# Minibinder mutations against 3-oxoacyl-ACP reductase

The target was 3-oxoacyl-ACP reductase from Pseudomonas synxantha.

Target sequence: MQKAQWGRVIKISSLAATMPPPTAPNYSACKVAINAMTASMAKAVVADGVSVNAISHGTIHSWTIDALFREVAEERGQCSKDAPWEEIERHVLPLFAQVPVGRVGQLEEIAAAVAFLASPVAGYITDTNLRIDGGLSPVL

Starting binder sequence: MSEERFRFRNPDGDDVTVTIEIDGGYVRLTTDDGNSIEVEADPDEDEDVIALARGILRRLFDDFEEEE

All structures and binding outcomes here were model predictions, and experiments might show something different.

## A51R and R59N

The A51R/R59N variant was predicted to bind the target more avidly than the starting design, and it became the incumbent. Both mutations lay in the binder's helix. A51 had only grazed target L107, whereas the long arginine rested against target L107 and E108, formed a salt bridge with E108, and hydrogen-bonded to Q106 and the backbone of H61. Binder N59 touched target A112 and A115, as R59 had. The new contacts suggested R51 as the source of the gain, though neither mutation was tested alone.

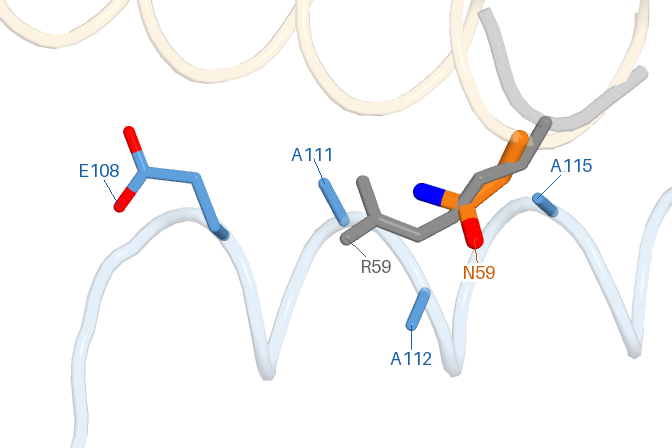
R59N near target E108, A111, A112 and A115, with the old side chain in gray, the new one in orange and target residues in blue. Each close-up shows one of several predicted models, with close polar atoms joined by dashes; the discussion ignores those that don't recur across predictions.

## D33R, E38V and A41T

Grafting D33R, E38V and A41T onto the incumbent improved its predicted grip, and all three were carried forward. Position 38 sat in the binder's fourth strand, which paired with a target strand. Valine kept the backbone hydrogen bonds to target R8 and I10 but lost contact with V9, while binder I37 gained packing against target W6 and R8. In the flanking loops, R33 just brushed target Q5, and T41 met target I12 as alanine had. Valine's preference for strands may have helped, but the candidate did not separate the three effects.

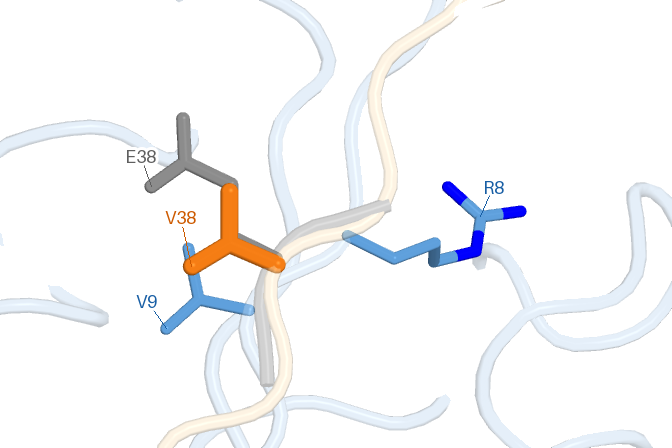
E38V beside target R8 and V9.

## R51K and L52P

With R51K and L52P, predicted binding weakened sharply, and the incumbent stayed. K51 held none of the arginine's contacts with target H61, L107 and E108. Binder L52 had nestled against target I110 and A111, but proline only skimmed L107 and A111, and the binder shifted on the target. Proline lacks the backbone amide hydrogen that a helix relies on, so a distorted helix was a plausible cause. The result therefore said little about lysine itself.

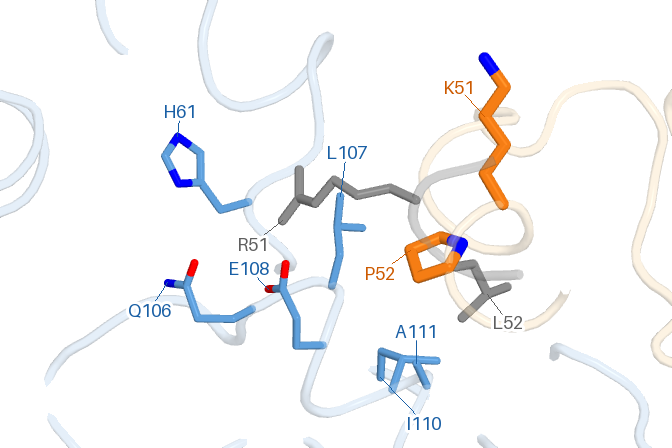
R51K and L52P with target H61, Q106, L107, E108, I110 and A111.

## S36V

What S36V produced was tighter predicted binding, and this candidate took over as the incumbent. The contacts did not explain the gain: serine had made backbone hydrogen bonds with target W6 and R8, and valine kept only the pairing with R8. Because the position lay in the fourth strand, a β-branched side chain may have favored the extended shape needed for pairing.

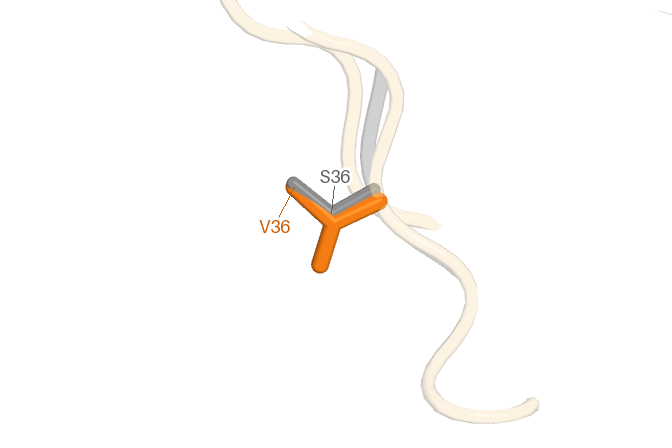
S36V, with no target residue close enough to be drawn.

## I37V, E40D and P43L

The I37V/E40D/P43L variant was compared with the incumbent, and its predicted binding was judged about equivalent, so it was not adopted. In the fourth strand, the smaller V37 lost target W6 but still touched R8 and A118. Binder D40 preserved both the backbone bonds to target I10 and I12 and the salt bridge to K11, suggesting that a shorter acid could serve there. Loop residue L43 added a contact with target L107, with no net benefit to the candidate.

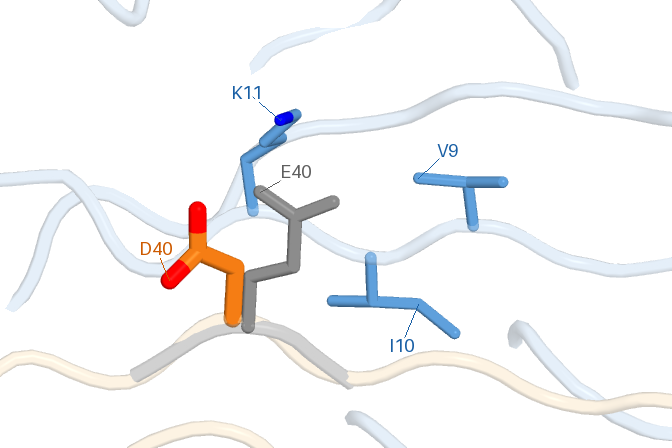
E40D alongside target V9, I10 and K11.

## E47A

What E47A did, basically, was leave predicted binding as it was, and the incumbent kept its glutamate. This helix residue had made only glancing contact with target W63, and alanine had no lasting contact with the target. The side chain apparently contributed little at the edge of the interface.

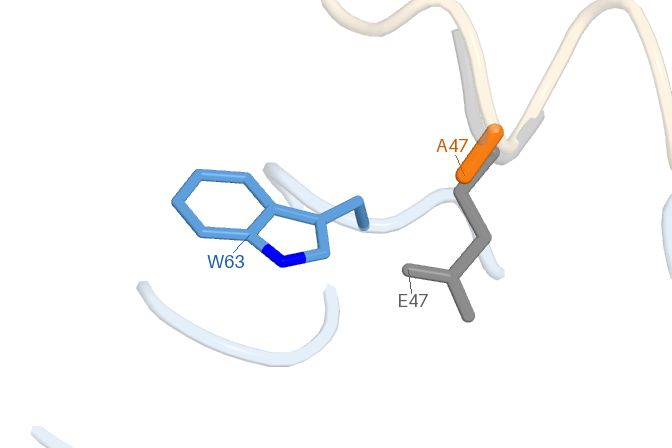
E47A near target W63.

## V39M and D42Q

The V39M/D42Q variant was expected to bind far less avidly than the incumbent and was dropped. In the fourth strand, M39 kept valine's contact with target I12 and also reached V114. In the following loop, Q42 lay against target Y27 and K31 but gave up the aspartate's salt bridge to K31. Elsewhere, binder N35 and R51 lost their hydrogen bonds to the backbones of target W6 and H61, respectively. Crowding by the longer methionine, the missing charge, or both could have been responsible.

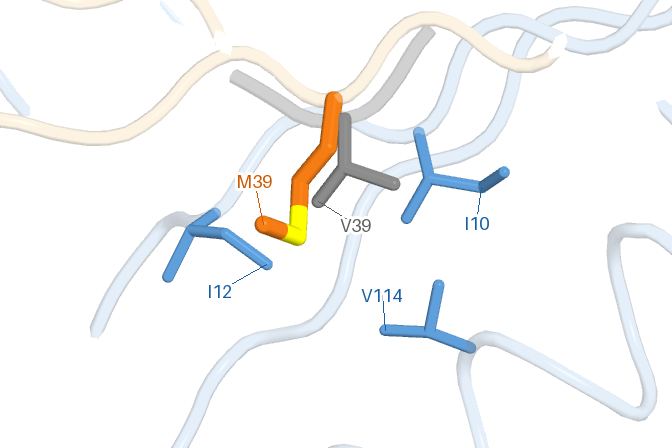
V39M with target I10, I12 and V114.

## G34Q, T41F and E45F

Adding G34Q, T41F and E45F to the incumbent greatly loosened its modelled grip, and none was kept. At the start of the fourth strand, Q34 traded a faint contact with target Q5 for one with K3. In the loop, F41 stayed on target I12, while F45 left W63 for target I12, H57, I60, S62 and L107. Meanwhile, binder V36 lost its backbone bond to target R8, and binder I37 and V39 came away from R8 and I12. The bulky rings may have found room at the expense of the strand pairing.

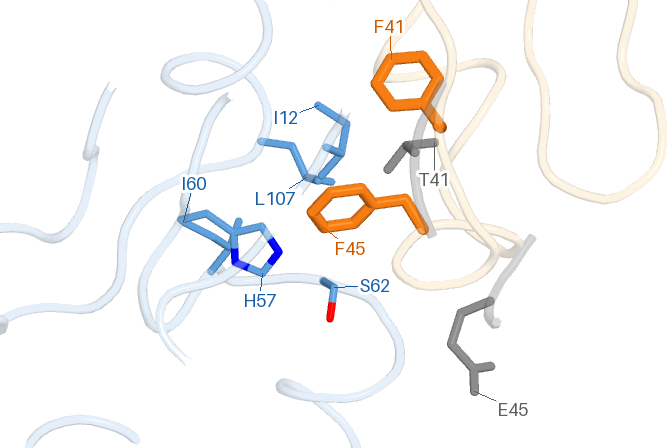
E45F and T41F near target I12, H57, I60, S62 and L107, with the old binder laid onto the new pose.

## G34A, R51Y and G55H

With G34A, R51Y and G55H, computed binding fell steeply, and the incumbent stood. The binder could not be placed reliably, so its new contacts were unknown. Tyrosine could not have reproduced the salt bridge from R51 to target E108. Binder G55, in the helix, had sat close to target A111, where histidine may not have fitted, and G34 had only brushed target Q5. The damage could not be assigned to any one mutation.

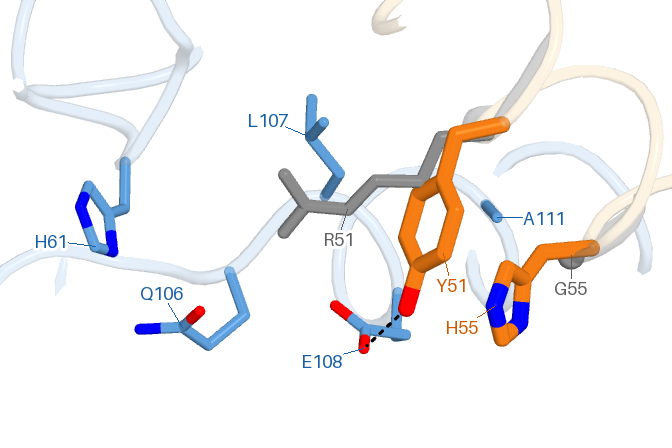
R51Y and G55H with target H61, Q106, L107, E108 and A111.

## V39H and E40I

V39H and E40I together produced much weaker predicted binding and were discarded. H39 took over the backbone bonds to target I10 and I12 that E40 had made, while I40 only grazed I12 and offered no charge to target K11. Binder N35 and I37 now paired with target R8 in place of V36. The strand thus appeared to have slipped by one residue, perhaps because a polar histidine suited the hydrophobic site of V39 poorly.

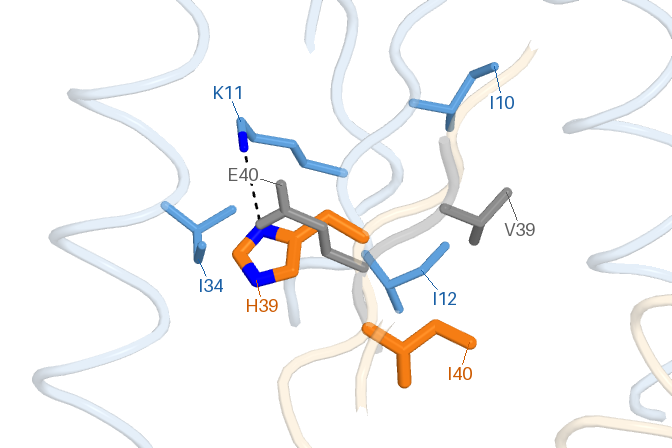
V39H and E40I near target I10, K11, I12 and I34, with the old binder laid onto the new pose.

## E3R, D14R, N35R and I56V

The candidate carrying E3R, D14R, N35R and I56V was weighed against the incumbent. Its predicted binding was judged better, and all four mutations were retained. In the fourth strand, R35 gave up the asparagine's hydrogen bond to the backbone of target W6, but still lay against that residue and extended to P120. Binder V38 also picked up target V9. In the helix, V56 covered target A111, V114 and A115 just as isoleucine had. R3 and R14, in the binder's first two strands, had no persistent target contact, although an effect through overall charge remained possible.

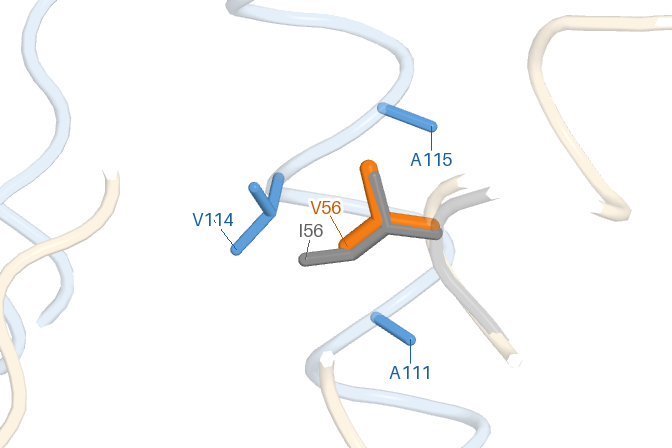
I56V facing target A111, V114 and A115.

## T19V and R35A

What T19V and R35A did was cut predicted binding severely, so both were left behind. A35 still touched target W6 but no longer reached P120, and binder V38 lost target V9. Position 19, in the binder's second strand, stayed out of the interface with either residue. Shortening the side chain at 35 was the likelier cause, though an indirect effect of T19V could not be excluded.

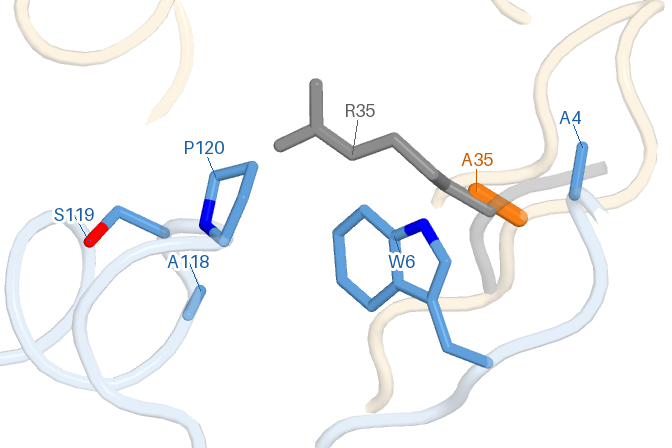
R35A among target A4, W6, A118, S119 and P120.

## R35Y, E40Q and R51Q

The R35Y/E40Q/R51Q variant was predicted to bind far less avidly than the incumbent, which remained in place. Y35 lost target P120, although it lay against W6 and R8 and hydrogen-bonded to the backbone of A118. Q40 kept the strand pairing but replaced the salt bridge to target K11 with a hydrogen bond. Q51 still touched target L107 but lost the salt bridge to E108, which paired with binder R58 instead. Neutral amides seemed poor substitutes for these charges, though the tyrosine may have shared the blame.

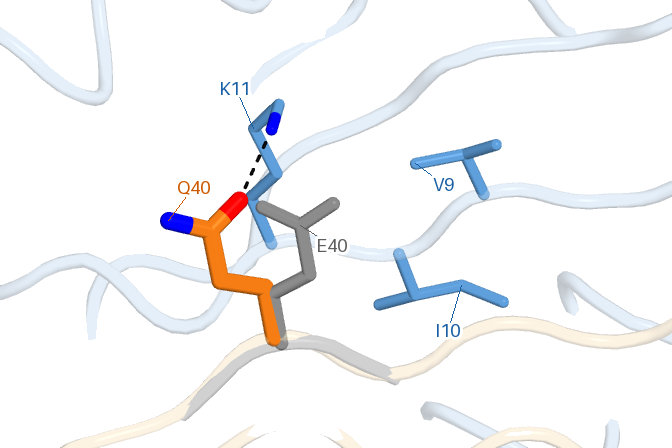
E40Q alongside target V9, I10 and K11.

## V38G

Introducing V38G into the incumbent loosened its predicted grip drastically, and valine was kept. Glycine still made the backbone bonds to target R8 and I10 but had no side chain to set against V9. Since valine had first arrived in an improved candidate without touching V9, lost packing was probably only part of the cost. Glycine's flexibility may also have destabilized the pairing strand.

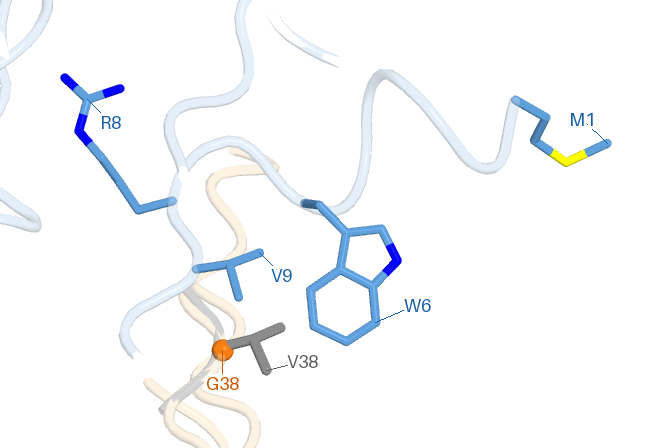
V38G with target M1, W6, R8 and V9.

## N10D and F61Y

With N10D and F61Y, predicted binding improved, and the candidate became the incumbent. Binder position 10 lay in the first strand and position 61 in the loop after the helix. Neither engaged the target steadily before or after mutation, so the contacts offered no explanation.

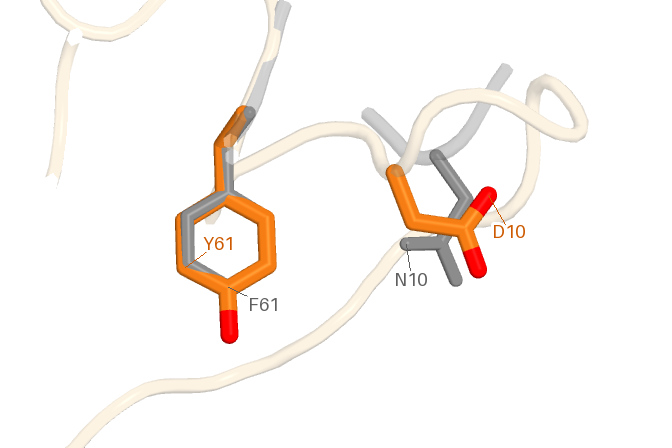
N10D and F61Y, with no target residue near enough to be drawn.

## V36I and E40Y

What V36I and E40Y produced was far weaker predicted binding, and neither was adopted. Y40 leaned on target I12 and L107, having lost the backbone bonds to I10 and I12 and the salt bridge to K11. I36 contacted target W6, R8 and A118, but backbone pairing with R8 passed to binder R35 and I37. The binder shifted, and R35 left target W6 and P120. As in the candidate containing E40I, removing the acid may have helped the strand slip out of register.

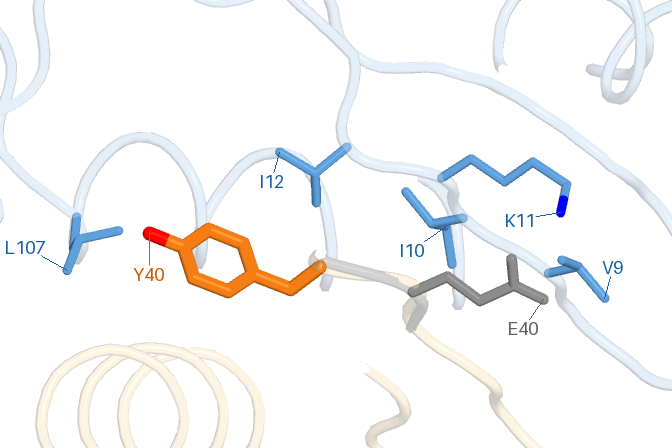
E40Y near target V9, I10, K11, I12 and L107.

## The final design

The best design was the incumbent established by N10D and F61Y, and it was predicted to bind far better than the start. It carried E3R, N10D, D14R, D33R, N35R, S36V, E38V, A41T, A51R, I56V, R59N and F61Y.

Final binder sequence: MSRERFRFRDPDGRDVTVTIEIDGGYVRLTTDRGRVIVVETDPDEDEDVIRLARGVLRNLYDDFEEEE

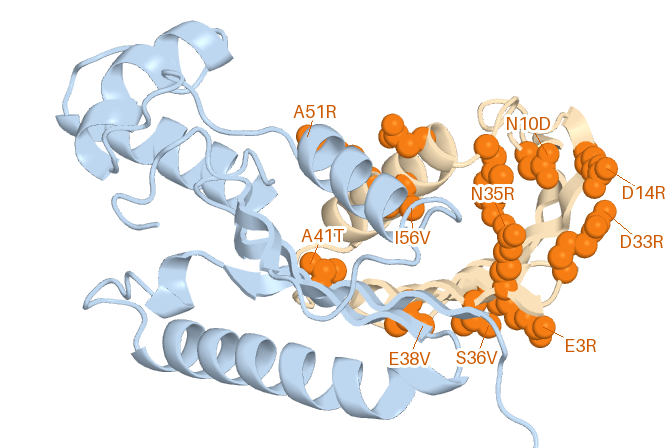
The whole final complex, with the target in pale blue, the binder in pale orange and side chains that differ from the start as orange spheres.

## What the target wanted from a binder

The predictions favored a binder strand paired through positions 36, 38 and 40 with the backbone of target R8, I10 and I12. Valine at 36 and 38 had the clearest support, because single mutations tested both. Hydrophobic I37 covered target W6, R8 and A118, and compact V39 met target I12 and V114. At the ends of the strand, the favored designs had arginine at 35 reaching target W6 and P120, and an acid at 40 facing target K11. In the adjoining loop, D42 paired with target K31.

Beyond the strand, binder E45 and D48 lay against target W63. The predictions favored arginine at 51, opposite target E108, while aliphatic L52, V56 and L60 covered the target helix around I110, A111, V114 and A115. These preferences, like those at the strand's ends, rested on contacts and combined mutations and were less certain.

The predictions disfavored glycine at 38, along with candidates that put proline in the helix, placed bulkier residues at 39, 41, 45 or 55, or removed the charges at 35, 40, 42 or 51. New hydrophobic contacts did not rescue predicted binding when the strand pairing was disturbed.